# Substitutions in a nanobody against a Micromonosporaceae ferredoxin domain protein

The target is a (2Fe-2S) ferredoxin domain-containing protein from Micromonosporaceae.

Target sequence: MTDAPPPDVPAVLVCRGCCCGTVAKHPDTDHEAHLARLHRAQEAGELTVRVTDCLNNCDNSNTVVVRPSTAGRRLGGRVTWFGEVLDTGLVEELVSWTAAGGPGAARLPARLADRRQEAPSDRTVAPGE

Starting nanobody, numbered sequentially along the chain: QVQLVESGGGLVQPGGSLRLSCAASGFTSSDYSMGWFRQDPGKEREFVAALSWSSGSTAYADSVKGRFTISRDNAKNTLYLQMNNPKPEDTAVYYCARSLFDSVDDDVDEYRYWGQGTQVTVSS

This is the structural model for those sequences.
């Protein structure tokens, strides 16, 4: 039916493994509403969203990672990690930022910038547990 | 916990062939890409090839197109790099890597998990 090329928009990776998205750790966060909001933004063509298992960032749950669009990367945008994305306002700001172009193409709002972090190190993975 | 272990490196003569393997464990989904990078001492890691695990789509650096082939064995969770007609400039430590996202990409920042590396030396 449709054969349109995929839109050039930022990609959002949402952690829903280990501690991320759990009522046990974050009982005051409406985890399903946050995910539903991101899916609505995907349906509107503003971003793509994928749920993933553990990203090994449990100290900073809930984790969201944003990859720049192709255009954003050409403007210097880089993969951006966010931790403690626990409030609906932050999810709305993330959607607005990605809809405006995301990394490289749009200015990161201050509240969202406060949640920005370095990617966690993978050197601590213990073999053979 | 994702673990990547490279093997198959060694000394090879120009015009010969060598096959690198990357055994992967600790996977919790199949929505990712894997790739090979290489690095000389004191230099940045250079993209070699990548493969989407779900779709099988591939990408290659221009310097290796036509000579190297990336492939996979889903049953063994193993990624391969077949190195045909290697040249002295292909000498490097080769790293296996797994992406955060399921698209093939040449940007090192797209890759979250890395192996320890395996040395390939092409004699001159």
């Amino acid at each position: 039916m449709t054969d349109a090329p995929p839109p050039d928009v930022p990609a959002v990776l949402v952690c829903r493994g280990c501690c991320c998205g759990t009522v046990a750790k974050h009982p005051d966060t409406d985890h399903e509403a946050h995910l539903a909001r991101l899916h609505r933004a995907q349906e509107a063509g503003e971003l793509t969203v994928r749920v993933t298992d553990c990203l090994n960032n449990c100290d900073n749950s809930n984790t969201v990672v944003v990859r720049p669009s192709t255009a954003g990367r050409r403007l210097g945008g880089r993969v951006t990690w966010f931790g403690e994305v626990l409030d609906t306002g932050l999810v709305e700001e993330l959607v607005s930022w990605t809809a405006a172009g995301g990394p490289g193409a749009a200015r990161l709002p201050a509240r969202l910038a406060d949640r920005r972090q370095e990617a966690p190190s993978d050197r601590t993975v213990a073999p053979g547990e | 916990q994702v673990q990547l272990v490279e093997s198959g490196g060694g000394l090879v003569q120009p015009g010969g062939s060598l096959r690198l393997s990357c055994a992967a464990s600790g996977f919790t989904s199949s929505d990712y890409s894997m790739g090979w990078f290489r690095q000389d001492p004191g230099k940045e890691r250079e993209f070699v090839a990548a493969l989407s695990w779900s779709s099988g789509s591939t990408a290659y650096a221009d310097s290796v197109k036509g000579r190297f082939t990336i492939s996979r064995d889903n049953a063994k969770n193993t990624l391969y790099l077949q190195m045909n007609n290697p040249k002295p400039e292909d000498t490097a430590v080769y790293y296996c890597a797994r992406s955060l996202f399921d698209s093939v990409d040449d940007d090192v920042d797209e890759y979250r998990y890395w192996g320890q590396g395996t040395q390939v030396t092409v004699s001159s």

All structures and outcomes here are computed predictions, and none has been checked by experiment.

## 1. D102N, D105L, D106S, E110K

Under D102N, D105L, D106S and E110K, predicted affinity falls. In the starting design, D105 and D106 form salt bridges with target R73, and E110 with target R67. The variant has no reliable placement, plausibly because it strips negative charge from the CDR3 loop and puts a lysine near arginines.

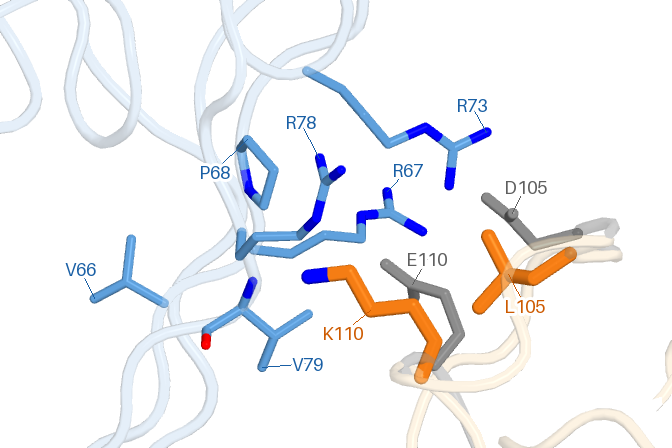
E110K and D105L laid onto the earlier pose near target R67 and R73, with old side chains gray, new ones orange and target residues blue. Here and below, any dashes link polar atoms that lie close in one sampled model; the text counts only contacts that most of the models share.

## 2. D31P, R112Y

The D31P, R112Y variant shows better predicted binding and becomes the incumbent, the design to beat. R112 lay against target W81, P120 and D122. Tyrosine keeps W81 and P120, adds L55, A119 and R123, and hydrogen-bonds to L55's backbone and, through its own backbone, to R123. Proline gives up a backbone hydrogen bond to target R50, so the ring's broader packing is the likelier source of the gain.

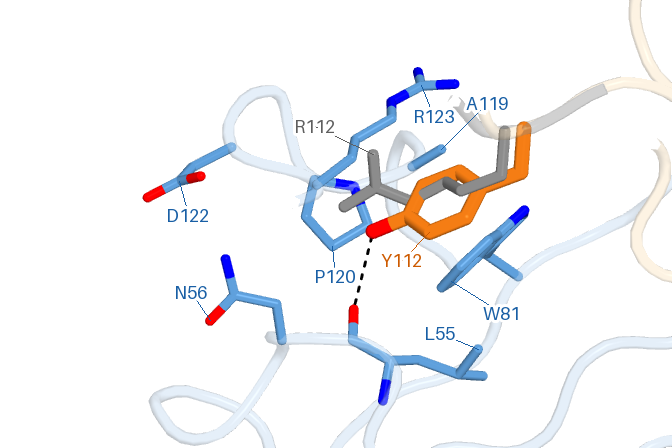
R112Y among target L55, W81, A119, P120 and R123.

## 3. D106W, Y112L

Change: D106W and Y112L. Effect on the binder's predicted hold: about the same, so the incumbent stays. Leucine loses tyrosine's hydrogen bonds but still covers target L55, W81 and P120. W106 trades a salt bridge with target R73 for packing against R78. Either both substitutions are tolerated or their effects cancel.

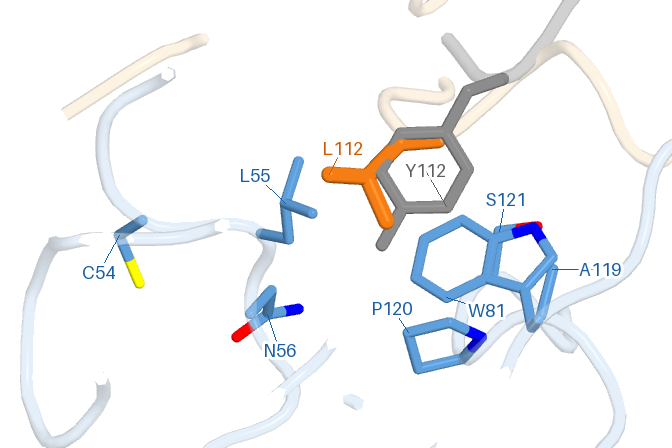
Y112L beside target L55, W81 and P120.

## 4. F101G, Y112R

Under F101G and Y112R, modelled affinity drops sharply, and the binder's position becomes uncertain. F101 covered target A11, L13 and R67. Glycine has no side chain to fill that space and makes the loop more flexible, while arginine undoes the earlier substitution at 112.

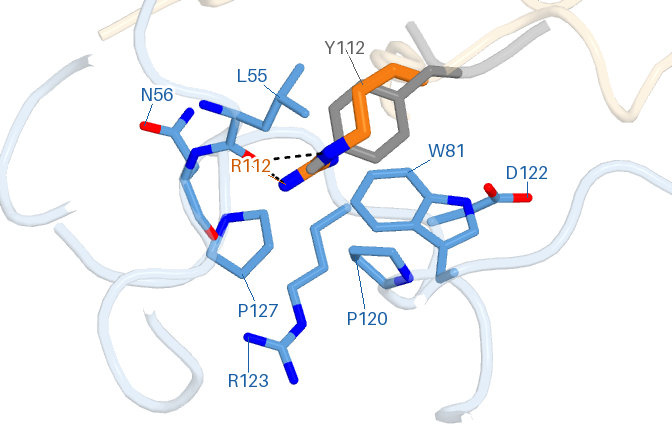
Y112R near target L55, W81 and D122.

## 5. L100E, E110Q

The L100E, E110Q variant shows much poorer predicted binding, with no dependable pose. L100 rested on target L13 and W81, a nonpolar surface where burying a charge should be costly. Glutamine also lacks the charge that paired E110 with target R67.

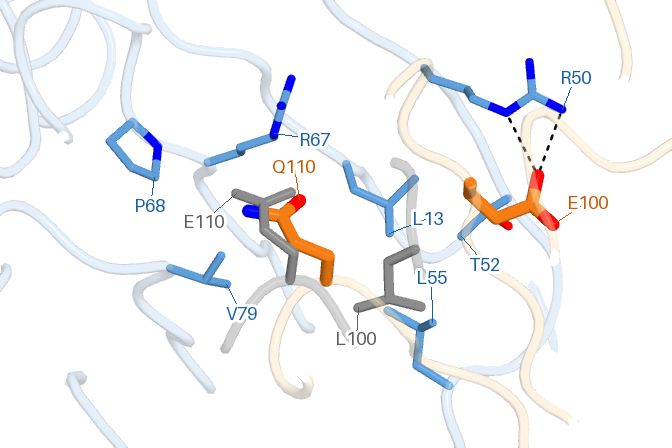
L100E and E110Q near target L13, R50 and R67.

## 6. Y112E, Y113F

Change: Y112E and Y113F. Effect on the predicted hold: looser, with no clear docking arrangement. Y113 only grazed the target and loses just a hydroxyl. Suspicion falls more on glutamate, which brings a charge to where Y112 packed against target L55, W81 and P120.

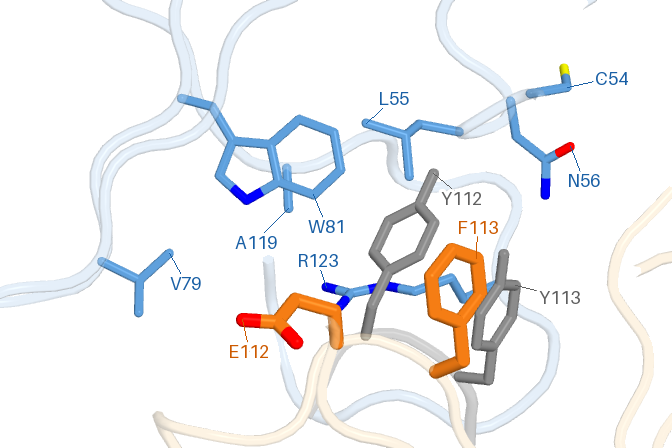
Y112E and Y113F near target C54, L55, W81 and R123.

## 7. L100W, E110Q

Under L100W and E110Q, computed affinity declines and the pose is unresolved. Since variant 5 also carries E110Q, the smaller loss here suggests that tryptophan suits target L13 and W81 better than glutamate does. The remaining deficit could reflect its bulk, the missing salt bridge to target R67, or both.

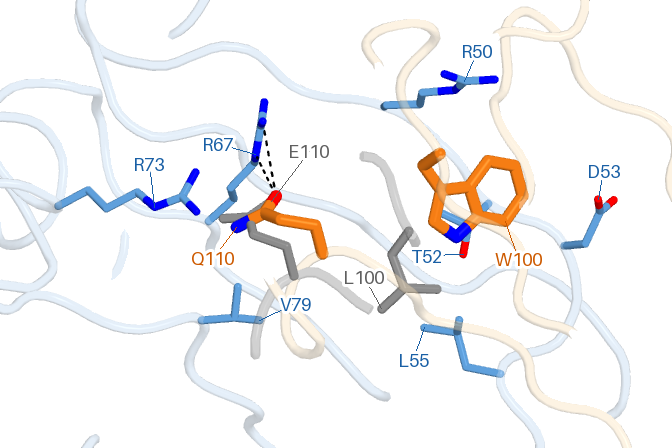
L100W and E110Q near target R50, L55 and R67.

## 8. T28R, L100S, F101K, Y111L

The T28R, L100S, F101K, Y111L variant shows far weaker predicted binding and no trustworthy placement. Both hydrophobic side chains over target L13 are gone, and lysine brings positive charge toward target R67. T28's hydrogen bond to target D53 is also at stake, whereas Y111 made little contact.

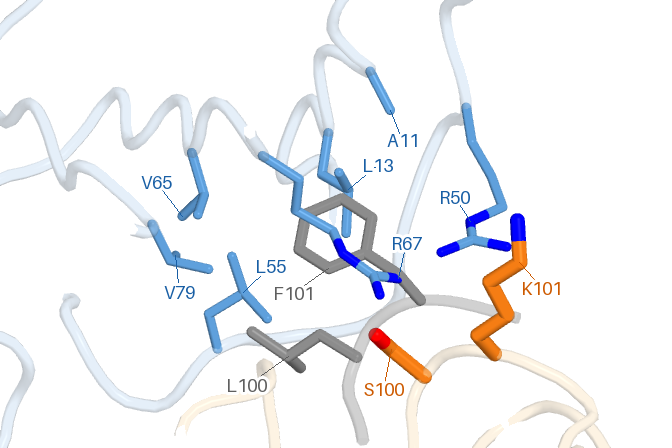
F101K and L100S near target A11, L13 and R67.

## 9. P31S, S33T, V104D, Y112R

Change: P31S, S33T, V104D and Y112R. Effect on the modelled hold: looser, with the pose in doubt. Of the replaced residues, only Y112 had substantial contacts, around target L55 and W81. The others could matter through loop shape, so the cause is unclear.

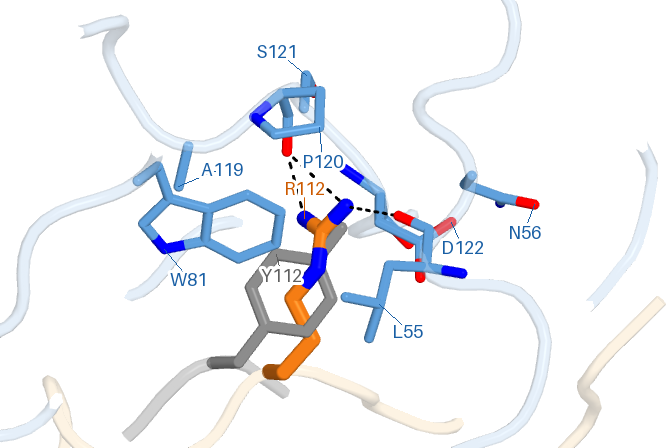
Y112R near target L55, W81 and P120.

## 10. F101I, E110A

Under F101I and E110A, predicted affinity falls steeply, leaving no credible pose. Both original residues touched target R67, the ring by packing and the glutamate through a salt bridge as well. Isoleucine is hydrophobic but smaller and branched, so the pair may leave that arginine with neither partner.

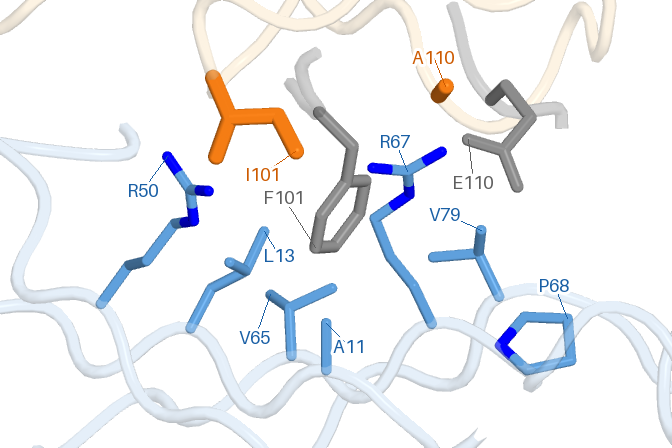
F101I and E110A near target A11, L13 and R67.

## 11. P31Y, S33T, S103H, Y112R

The P31Y, S33T, S103H, Y112R variant shows essentially unchanged predicted binding and is not kept. Y31 restores the backbone hydrogen bond to target R50, and H103 packs against and hydrogen-bonds to target R67, which serine only brushed. R112 retains target W81 and forms a salt bridge with D122. Variant 9 shares S33T and Y112R, so their acceptability evidently depends on the accompanying substitutions.

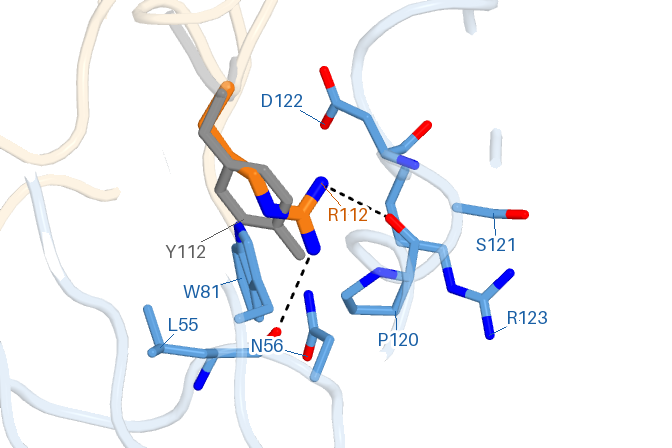
Y112R beside target L55, W81, P120 and D122.

## 12. S103V, D107E

Change: S103V and D107E. Effect on the predicted hold: much tighter, making this the incumbent. Valine packs against target R67, and the longer E107 lies along target R73, keeping its salt bridge to R78 but not to R73. The pose shifts: L100 reaches target V65, D109 switches its salt bridge from R78 to R73, and T28 and D106 lose their bonds to the target. Improved packing may explain the gain, but neither substitution is tested alone.

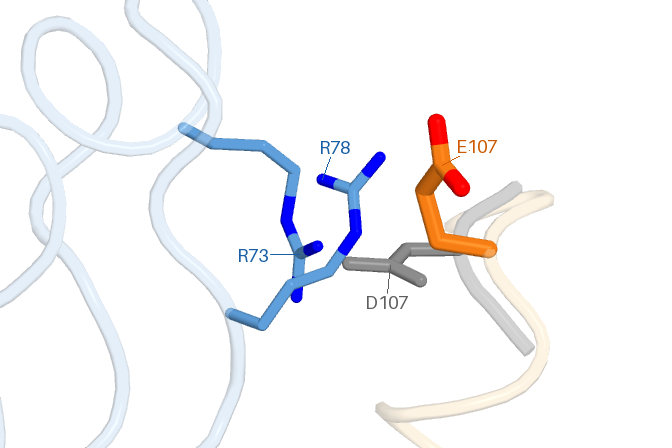
D107E with target R73 and R78.

## 13. D109T, E110S

Under D109T and E110S, expected affinity decreases. D109 paired with target R73 and hydrogen-bonded to the backbone of V79, while E110 paired with both R67 and R73. Their neutral replacements hardly reach the target. D106 regains R73, apparently too little to compensate.

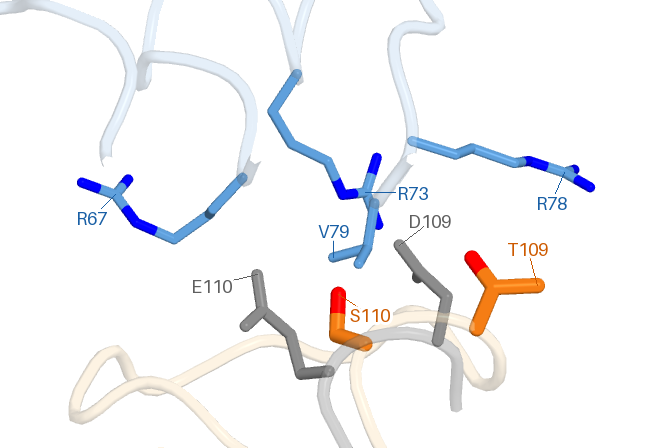
D109T and E110S near target R67, R73, R78 and V79.

## 14. L100I, D105E, D109S, Y112K

The L100I, D105E, D109S, Y112K variant shows much poorer predicted binding. I100 and E105 preserve their predecessors' contacts. S109 keeps target V79 but loses the R73 salt bridge, as does the unchanged E110, and K112 no longer covers target A119 and P120. Those losses are the likelier causes.

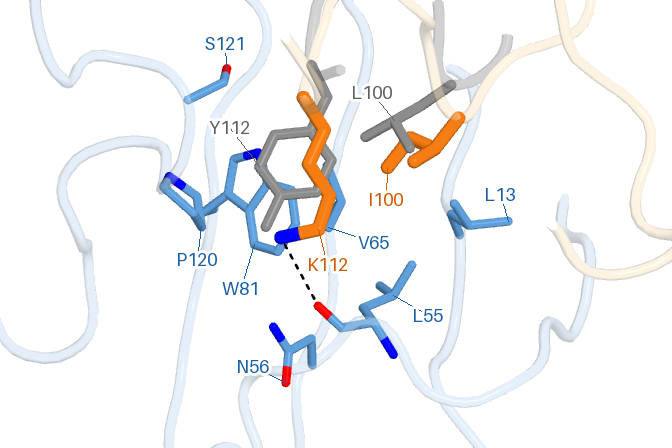
Y112K and L100I near target L13, L55, V65 and W81.

## 15. E107Y, Y112A

Change: E107Y and Y112A. Effect on the computed hold: looser. Y107 still lies against target R73 but cannot form a salt bridge with R78. Alanine retains only target W81 from the site Y112 occupied. The binder shifts, and V103 and D105 lose target R67, so the damage appears to extend beyond the substituted positions.

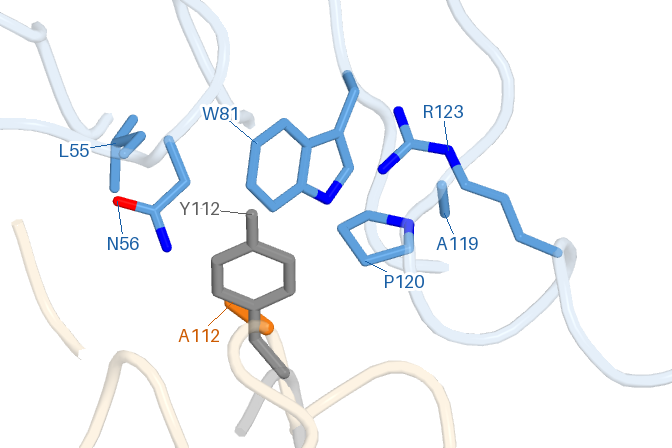
Y112A near target L55, W81, A119 and P120.

## 16. S29D, Y32F, S99G, V108D

Under S29D, Y32F, S99G and V108D, predicted affinity rises, and this variant becomes the incumbent. None of the old residues had a steady contact, and only D108 gains one, a salt bridge with target R78. In the shifted pose, D109 also pairs with R78 and L100 trades target V65 for L55. The added charge is a plausible cause, though the other substitutions may help shape the loops.

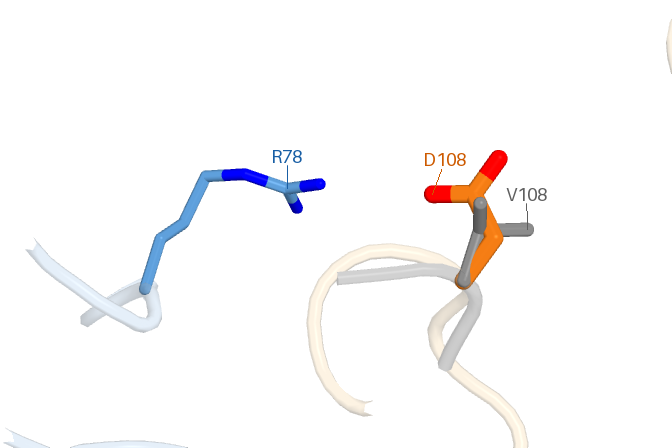
V108D with target R78.

## 17. P31Y, E107D, D109T, Y112R

The P31Y, E107D, D109T, Y112R variant shows far weaker predicted binding. T109 forfeits salt bridges with target R73 and R78, and D107 keeps R78 but leaves R73. R112 loses target A119 and R123, while Y31 scarcely meets target R50. As the pose moves, D108 and E110 also lose salt bridges, suggesting that the acidic residues depend on one another for positioning.

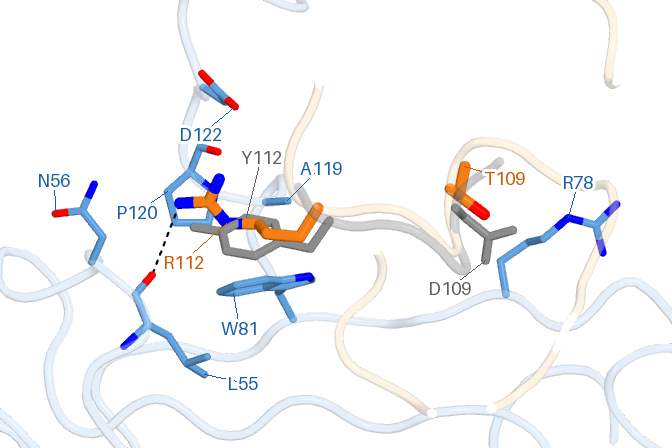
Y112R and D109T near target L55, R78, W81 and P120.

## 18. L100D, E107D, D108V, Y112R

Change: L100D, E107D, D108V and Y112R. Effect on the predicted hold: much looser, with no convincing pose. Aspartate puts charge where L100 met target L13, L55 and W81, echoing variant 5. The other substitutions reverse earlier ones, including the acid at 108 that paired with target R78, so blame cannot be assigned singly.

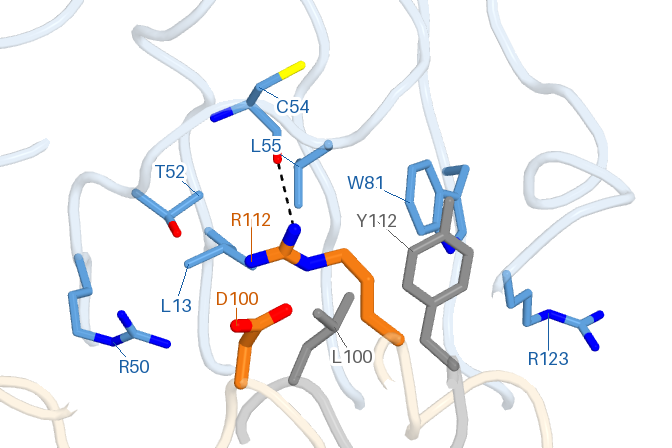
Y112R and L100D near target L13, L55 and W81.

## What this target wants from a binder

The best design is variant 16, carrying S29D, D31P, Y32F, S99G, S103V, D107E, V108D and R112Y. It has a confidently modelled interface and is predicted to bind far better than the start.

Final sequence: QVQLVESGGGLVQPGGSLRLSCAASGFTDSPFSMGWFRQDPGKEREFVAALSWSSGSTAYADSVKGRFTISRDNAKNTLYLQMNNPKPEDTAVYYCARGLFDVVDDEDDEYYYWGQGTQVTVSS

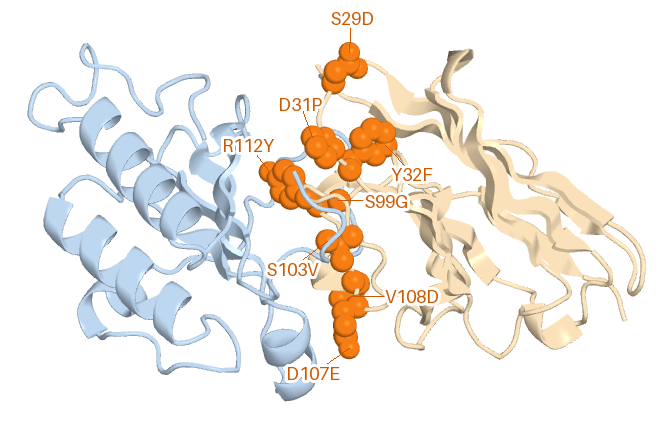
The final complex, with the target pale blue, the binder pale orange and side chains that differ from the start as orange spheres.

The predictions favor a CDR3 that combines hydrophobic packing with negative charge. Binder L100 covers target L13, L55 and W81, while F101 covers A11, L13, V65 and R67, with V103 also against R67. At binder position 112 they favor tyrosine, which spans target W81, A119, P120 and R123 and hydrogen-bonds to L55's backbone, although leucine and arginine each appear in a variant that breaks even.

Acids at binder positions 105 and 107 through 110 suit target R67, R73 and R78, whereas D106 seems dispensable. The predictions argue against charge at 100, losing the ring at 101, a tiny or acidic residue at 112, and removing the acid at 109 or 110. Because every variant combines substitutions, these preferences are inferences from recurring patterns.